The starting design is a nanobody that has no settled place on its target: the modelling finds no reliable way to seat one against the other. The target is a DRBM domain-containing protein from Rotaria, and the sequence used may be a single domain of it.

Target sequence: MQQASPIKVINDLARRNKIFVEYRLEKESGPAHAKIYTVRLYVGDKDYVGTERSIKLAQRAAAQLALDDHRNLLITNNYDQDISQTNGKIYS

Starting nanobody: QVQLQESGGGLVQAGGSLRLSCVASGRTDGLNRFVWFRQAPGKERKFVAAIEGEMLFYAESVKGRFTISRDNAKNTVHLQMNSLKPEDTAVYYCHSRDEYTDDPYWGKGTQVTVSS

Folding the sequences together gives this model.
């Protein structure tokens, strides 16, 4: 596994490149004892979806997908405005 | 105890302009970041523009055409939409999150329809 959380890496990358980042809980599904959470991560014009058995795991899955795509983010969004730091919390 | 209310949507011909407003009411002192999303029928909700302090963010598809601004005295955020295209047709949602509690808030949305 990575030494740094994909969430932290993506948030830091977005901050350095002035890219909008926000995590949104999109839905909860499944029975109460086996809930599945879908999180959508917005990174500029792009979004990434993680679906996992906890909100944190779903966030990490979405962030990992964004990290896998990170070269395109750097090239595409270098002209954007200043980016605020976020806590990385998800909408409920 | 926060309410966001969008207004200013409507029907407009391609090339036209609309100005959306989002008025925040209630306990608004923690709302530092406002975001516009839009959702076309049958599609996912997509980022459009955001304002946080003096920082402005735009989706690539709207850069140069849309301008986000904030009137802090009235707790109102505006989205000026120029050179509108049929693909801008969507329900536009105002979104914010309290920076202290991390609670999210959404408006009910306002319909924008751009005819060719």
């Amino acid at each position: 596994m990575q030494q740094a959380s994909p969430i932290k890496v993506i948030n830091d990358l977005a901050r350095r490149n002035k890219i909008f980042v926000e995590y949104r809980l999109e839905k909860e599904s499944g029975p109460a004892h086996a809930k599945i959470y879908t999180v959508r991560l917005y990174v500029g014009d792009k979004d990434y979806v993680g679906t996992e058995r906890s909100i944190k795991l779903a966030q990490r899955a979405a962030a990992q997908l964004a990290l896998d795509d990170h070269r395109n983010l750097l090239i595409t969004n270098n002209y954007d405005q200043d980016i605020s730091q976020t806590n990385g919390k998800i909408y409920s | 105890q926060v309410q966001l209310q969008e207004s200013g949507g409507g029907l407009v011909q391609a090339g036209g302009s609309l100005r959306l407003s989002c008025v925040a009411s209630g306990r608004t002192d923690g709302l530092n970041r406002f975001v516009w999303f839009r959702q076309a029928p049958g599609k996912e909700r997509k980022f459009v523009a955001a304002i946080e302090g003096e920082m402005l963010f735009y989706a690539e598809s709207v850069k140069g055409r849309f301008t986000i601004s904030r009137d802090n005295a009235k707790n109102t955020v505006h989205l000026q939409m120029n050179s509108l295209k049929p693909e801008d047709t969507a329900v536009y949602y105002c979104h914010s999150r309290d920076e202290y509690t991390d609670d999210p808030y959404w408006g009910k949305g306002t319909q924008v329809t751009v005819s060719s």

Every structure and binding outcome here comes from prediction, and nothing has been measured. Residues are numbered sequentially along each chain, without an antibody numbering scheme. Each candidate is made from, and compared with, the working design, meaning the best binder so far.

The first candidate carries R97K, in the binder's CDR3. Its predicted engagement of the target wanes. Lysine keeps the positive charge while replacing a flat guanidinium group with a compact amine, but neither version docks reliably, so there are no contacts to explain the difference. The starting sequence remains the working design.

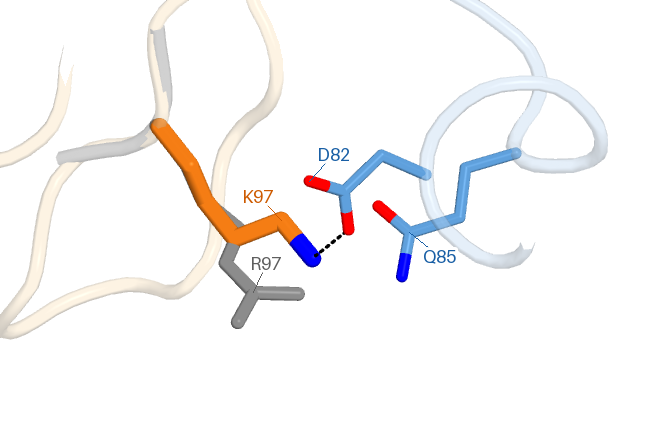
R97K near target D82 and Q85, with the old binder laid onto the new pose and, as in all close-ups, the old side chain gray, the new one orange and target residues blue. In every panel, a dashed line is a polar contact in that particular model; the text follows the consensus of the predictions, so the two can differ.

If the binder acquires A50I, in CDR2, the complex is expected to be less stable. A methyl group gives way to a larger, branched hydrocarbon. The binder's placement is uncertain both before and after, which leaves the cause open, and A50 stays.

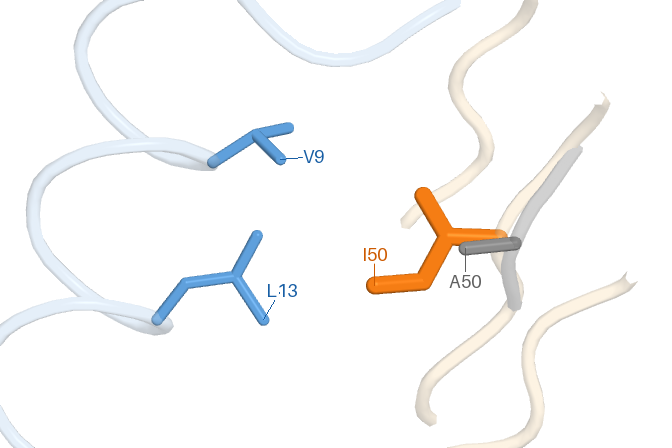
A50I with target V9 and L13, the old binder laid onto the new pose.

In the candidate combining A59R in CDR2 with R97Y in CDR3, predicted recognition of the target is better. The nanobody now takes up a definite position, with its R59 lying against target D45, while its Y97 makes no consistent contact. A long, positive side chain plausibly suits that acidic loop residue, though this comparison alone cannot divide the credit. Both edits enter the working design.

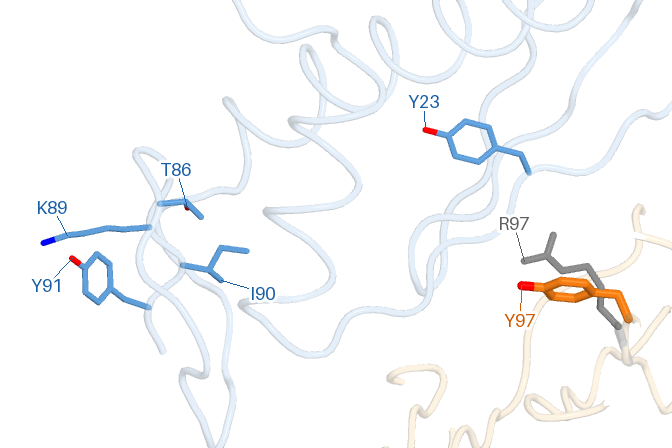
R97Y with target Y23, T86, K89, I90 and Y91.

The next candidate pairs F57W with R59F, both in CDR2. Modelled engagement falls sharply. Beforehand, binder F57 rests on the target loop formed by K18, I19 and F20, and binder R59 meets target D45; afterwards there is no dependable docking. Tryptophan may be too large for the loop, or phenylalanine a poor partner for a carboxylate. Neither edit is kept.

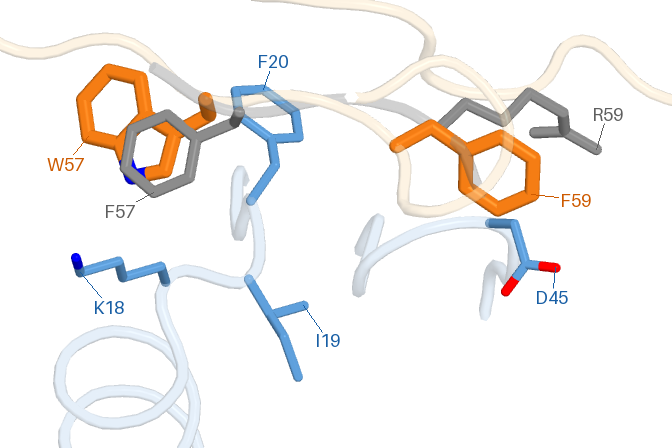
F57W and R59F with target K18, I19, F20 and D45.

With R59A alone, the complex is predicted to be far less stable. Alanine has neither the reach nor the charge that arginine offers target D45, and the binder loses its defined position. Because binder Y97 is still present, this candidate isolates the arginine and shows that the earlier gain depends on it. R59 is retained.

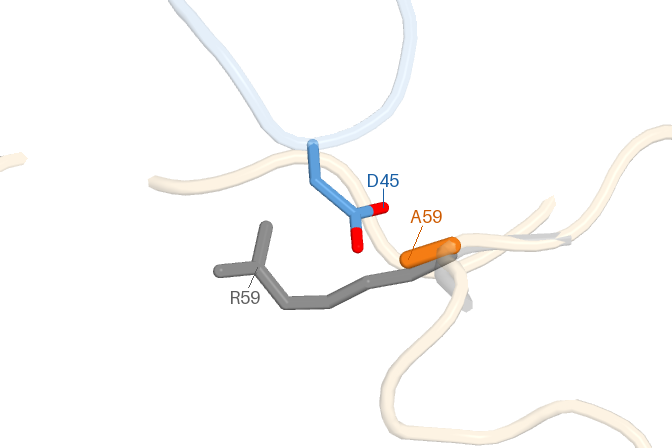
R59A with target D45, the variant laid onto the earlier design's pose.

In the candidate bearing F34M in CDR1 and F57Y in CDR2, computed recognition improves. Binder residue 34 has no lasting contact in either form, and Y57 covers target K18, I19 and F20 as phenylalanine did. Its added hydroxyl may suit a loop that mixes polar and nonpolar groups. The binder also shifts, bringing its Y97 against target E22 and its D102 into a salt bridge with target R24. The gain belongs to the pair of edits, and both are carried forward.

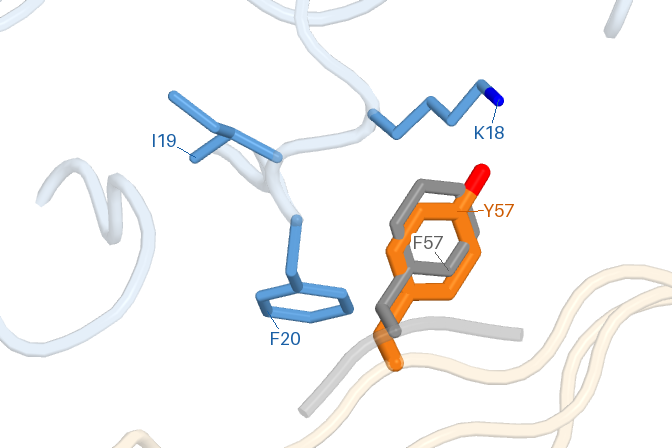
F57Y with target K18, I19 and F20.

The edit V35P changes a CDR1 residue of the binder. Predicted engagement drops steeply. Valine lies against the ring of target F20, whereas the proline variant finds no clear seat. Proline changes the shape of the side chain and removes a backbone hydrogen-bond donor, so it may disturb both the contact and the structure supporting it. V35 stays.

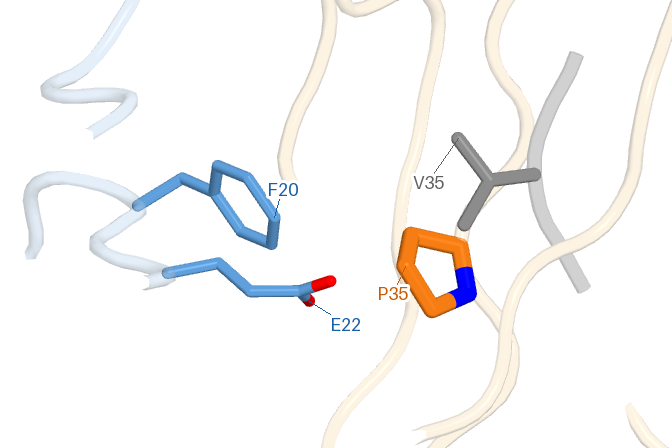
V35P with target F20 and E22.

Should the binder take on M55E and R59A together in CDR2, the complex is expected to be much less stable. Binder M55 has no regular partner on the target, but R59 sits against target D45, and the docking becomes uncertain after the change. Since R59A was already costly by itself, it is the likelier cause, and little can be said about the glutamate. Both edits are discarded.

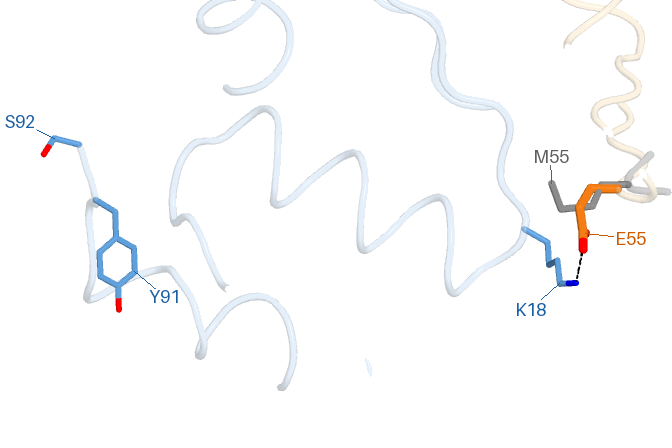
M55E with target K18, Y91 and S92.

In the V35I candidate, predicted recognition is far poorer. Isoleucine is hydrophobic and branched like valine, and only one carbon larger, yet the arrangement that holds binder residue 35 against target F20 gives way to an ill-defined one. This suggests a close fit in which hydrophobic character alone is insufficient. The working design keeps valine.

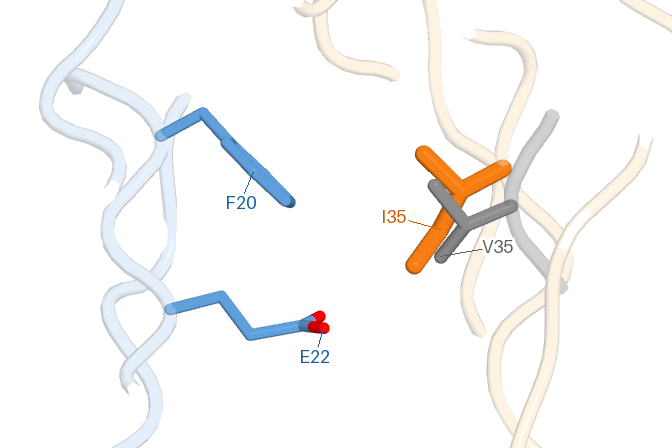
V35I with target F20 and E22.

Another candidate changes neighbouring CDR2 residues through Y57F and Y58R. Its computed engagement is greatly weakened. Binder Y57 had covered target K18, I19 and F20, while Y58 had no persistent contact, and now no placement is convincing. Phenylalanine at 57 allowed docking in an earlier design, so suspicion falls partly on the loss of a supporting role for Y58, but the effects are not separated. Both tyrosines remain.

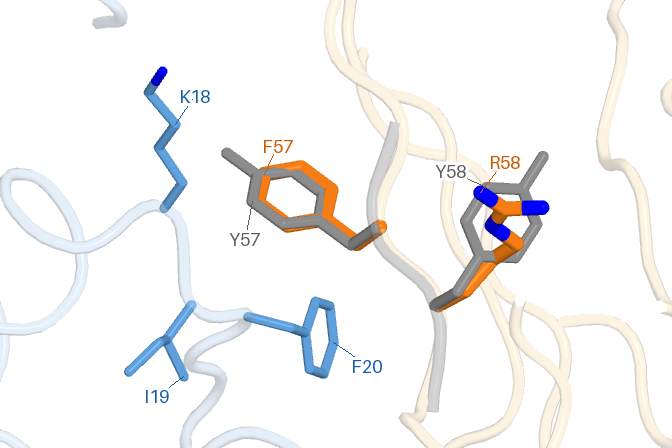
Y57F and Y58R with target K18, I19 and F20, the variant laid onto the earlier design's pose.

Given R33N in CDR1 and M55T in CDR2, the modelled complex is less stable. Binder R33 lies on target F20, hydrogen-bonds to the backbone of V21 and forms a salt bridge with E22. The shorter, neutral asparagine maintains none of this, and binder residue 55 has no steady partner either way. As the binder moves, its H95 gains packing and a hydrogen bond with target R24, while its D102 loses the salt bridge there. Removing the arginine probably explains most of the decline, and neither edit is adopted.

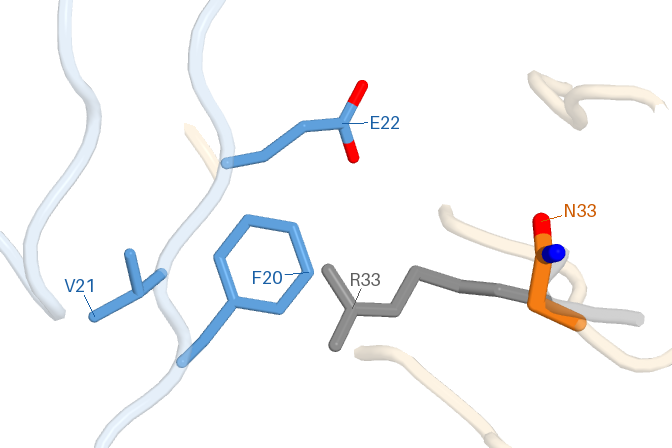
R33N with target F20, V21 and E22.

In the V35Y candidate, recognition is predicted to be much poorer. An aromatic ring might seem a natural partner for target F20, but putting one in place of the valine that touches it leaves the binder without a settled orientation. As with isoleucine, the extra bulk may not fit. The edit is dropped.

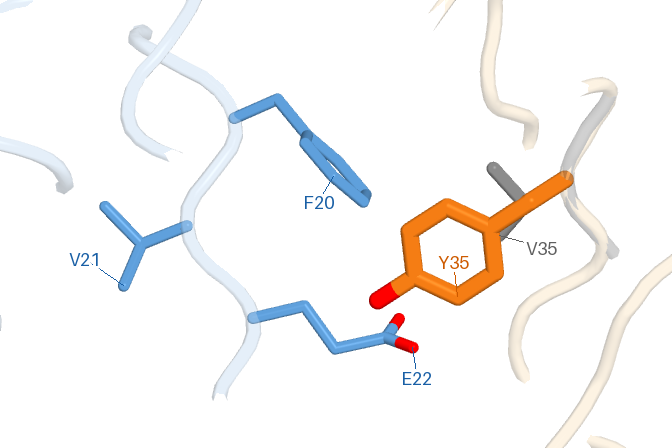
V35Y with target F20, V21 and E22, the variant laid onto the earlier design's pose.

The next candidate carries R59F by itself. Predicted engagement wanes severely. The contact with target D45 is no longer established, nor is the docking as a whole. A large nonpolar residue thus fails to replace arginine, just as a small one did, which points to charge or polar reach as the useful property. Binder R59 stays.

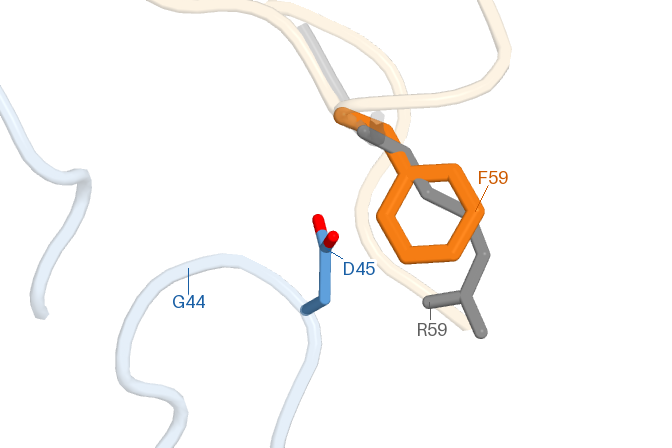
R59F with target G44 and D45.

If CDR1 acquires both R33K and V35T, the complex is expected to be far less stable. The original residues both touch target F20, with the arginine also reaching target V21 and E22; the variant cannot be placed reliably. Lysine preserves charge but lacks arginine's planar array of hydrogen-bond donors, and threonine roughly preserves valine's shape but adds polarity. Either difference could matter, and both edits are set aside.

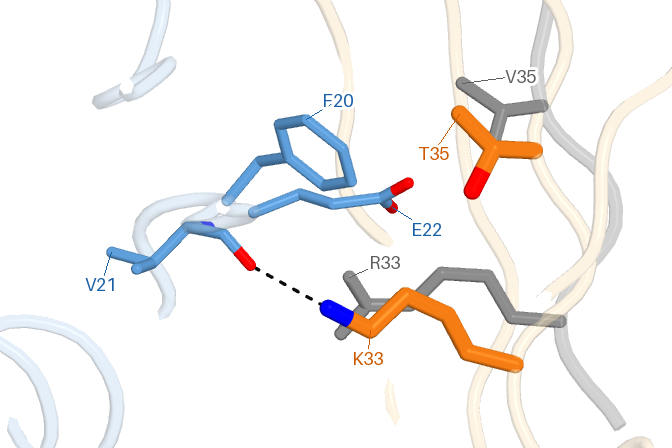
R33K and V35T with target F20, V21 and E22.

In the candidate with D102G, in CDR3, computed recognition is better. The binder gives up the aspartate's salt bridge with target R24, which the glycine only grazes, and settles into a shifted position. The contacts do not explain the gain, although glycine may let the loop adopt a more favourable shape. D102G joins the working design.

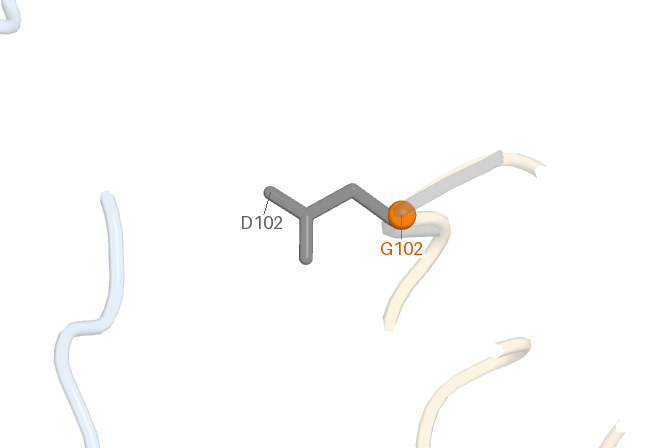
D102G, with the old binder laid onto the new pose and no target residue near enough to be drawn.

The edits E54L and Y57H come together in CDR2. Modelled engagement diminishes greatly. Binder E54 has no consistent contact to lose, whereas Y57 rests on target K18, I19 and F20, and the variant has no secure position. The smaller, more polar histidine ring may cover that loop poorly, though an effect of the leucine cannot be excluded. Neither edit is kept.

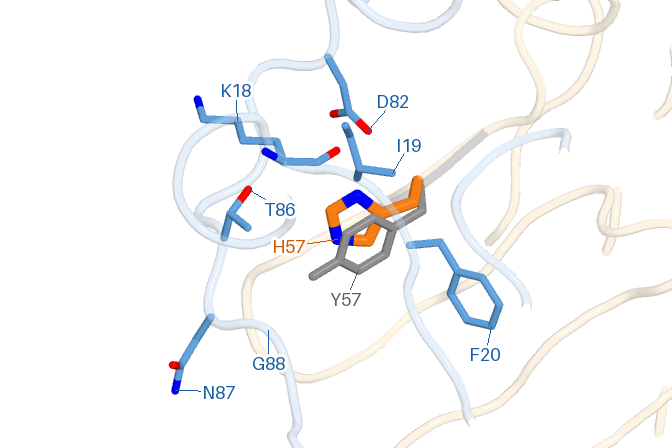
Y57H with target residues including K18, I19 and F20, the variant laid onto the earlier design's pose.

With E54D, the complex is predicted to be about as stable as before. The side chain shortens but keeps its negative charge, and although the binder shifts, neither acid holds a contact with the target. That is consistent with a position outside the main interface. The working design retains E54.

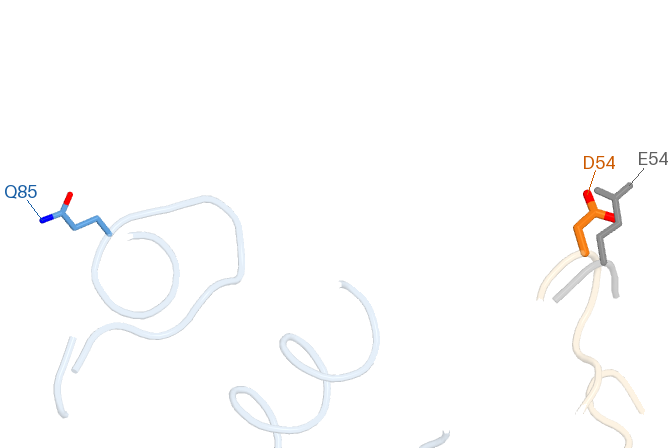
E54D with target Q85.

In the candidate joining E52Y in CDR2 to H95K in CDR3, predicted recognition is far poorer. In the working design, binder H95 hydrogen-bonds to target E22 and binder E52 has no regular partner; with the edits, the docking is unresolved. Lysine could complement the target's charge yet miss the geometry of the histidine bond, or the bulky tyrosine could interfere. Both edits are rejected.

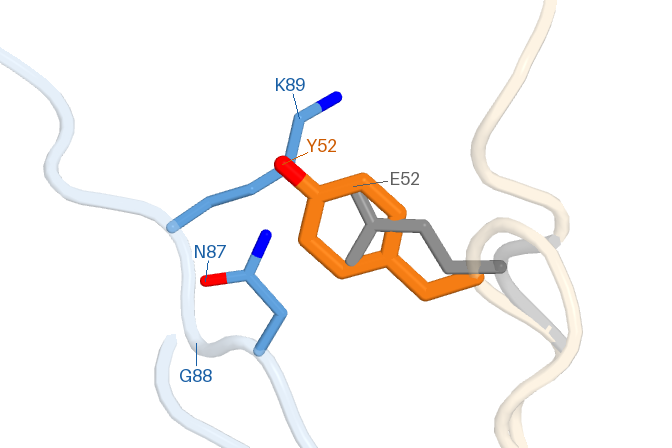
E52Y with target N87, G88 and K89, the variant laid onto the earlier design's pose.

The edit Y97K replaces an aromatic residue in the binder's CDR3. Predicted engagement intensifies. Tyrosine only brushes target R24, whereas lysine, with a shift of the binder, hydrogen-bonds to the backbone of target Y23. A slender, flexible residue may approach that strand more easily, and the edit is kept. Lysine here was unfavourable at the outset, but that comparison was against arginine, in a binder with no defined docking.

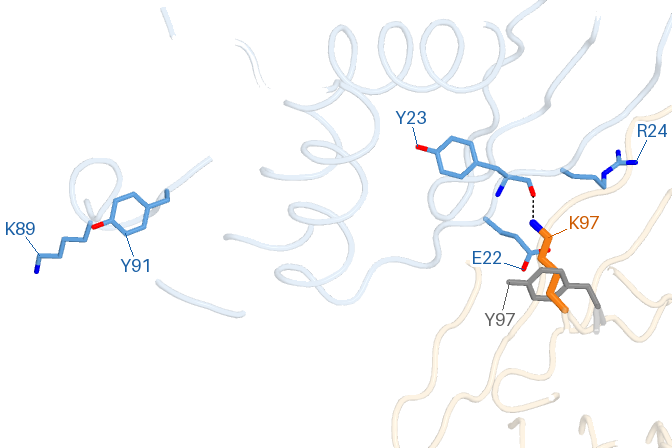
Y97K with target E22, Y23, R24, K89 and Y91.

This candidate is the best design overall, differing from the start by F34M, F57Y, A59R, R97K and D102G. It is predicted to bind far better than the starting nanobody, although its modelled interface is only moderately certain.

Final design: QVQLQESGGGLVQAGGSLRLSCVASGRTDGLNRMVWFRQAPGKERKFVAAIEGEMLYYRESVKGRFTISRDNAKNTVHLQMNSLKPEDTAVYYCHSKDEYTGDPYWGKGTQVTVSS

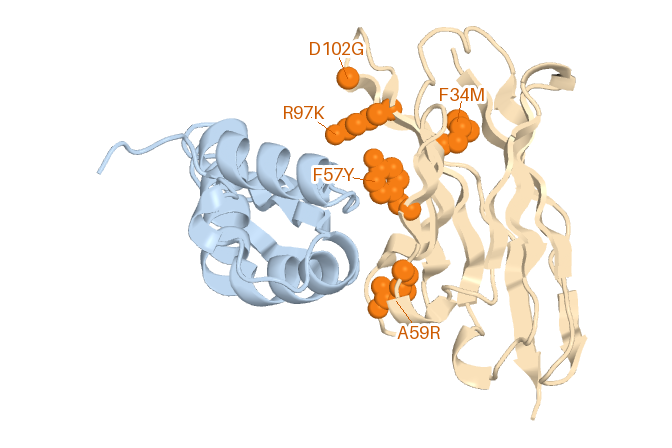
The whole final complex, with the target pale blue, the binder pale orange and the side chains that differ from the start shown as orange spheres.

The predictions favour a binder that surrounds target F20 with closely fitted side chains. Binder R33, V35, A50 and Y57 all meet this residue, as do the framework residues F37 and F47. Position 35 calls for a small, nonpolar side chain, specifically valine among those tried: proline, isoleucine and tyrosine each cause a large predicted loss. At 57, tyrosine is the best-supported cover for the target loop from K18 to F20, though it was only ever changed alongside another residue.

Around this centre, the models favour polar groups with suitable reach. The clearest case is arginine at binder position 59, against target D45, where alanine and phenylalanine are both to be avoided. Binder R33 and H95 address target E22 and appear worth preserving, on the evidence of paired edits. Within the final CDR3, lysine is preferred to tyrosine at 97, where it bonds to the target backbone, and glycine to aspartate at 102, even at the cost of a salt bridge.

The framework completes the modelled interface, although no edit tests it. Binder E44 forms a salt bridge with target R40 while lying near the like-charged target E26, and binder K46 pairs with target D47. Backbone hydrogen bonds link binder R45 to target Y42 and binder E60 to target D45, while binder F37 and W106 lean on target Y42 and R24 respectively. Overall, the predictions favour keeping the snug fit around target F20 and the arginines facing target E22 and D45, and they warn against assuming that a chemically similar residue will serve equally well at the centre of the interface.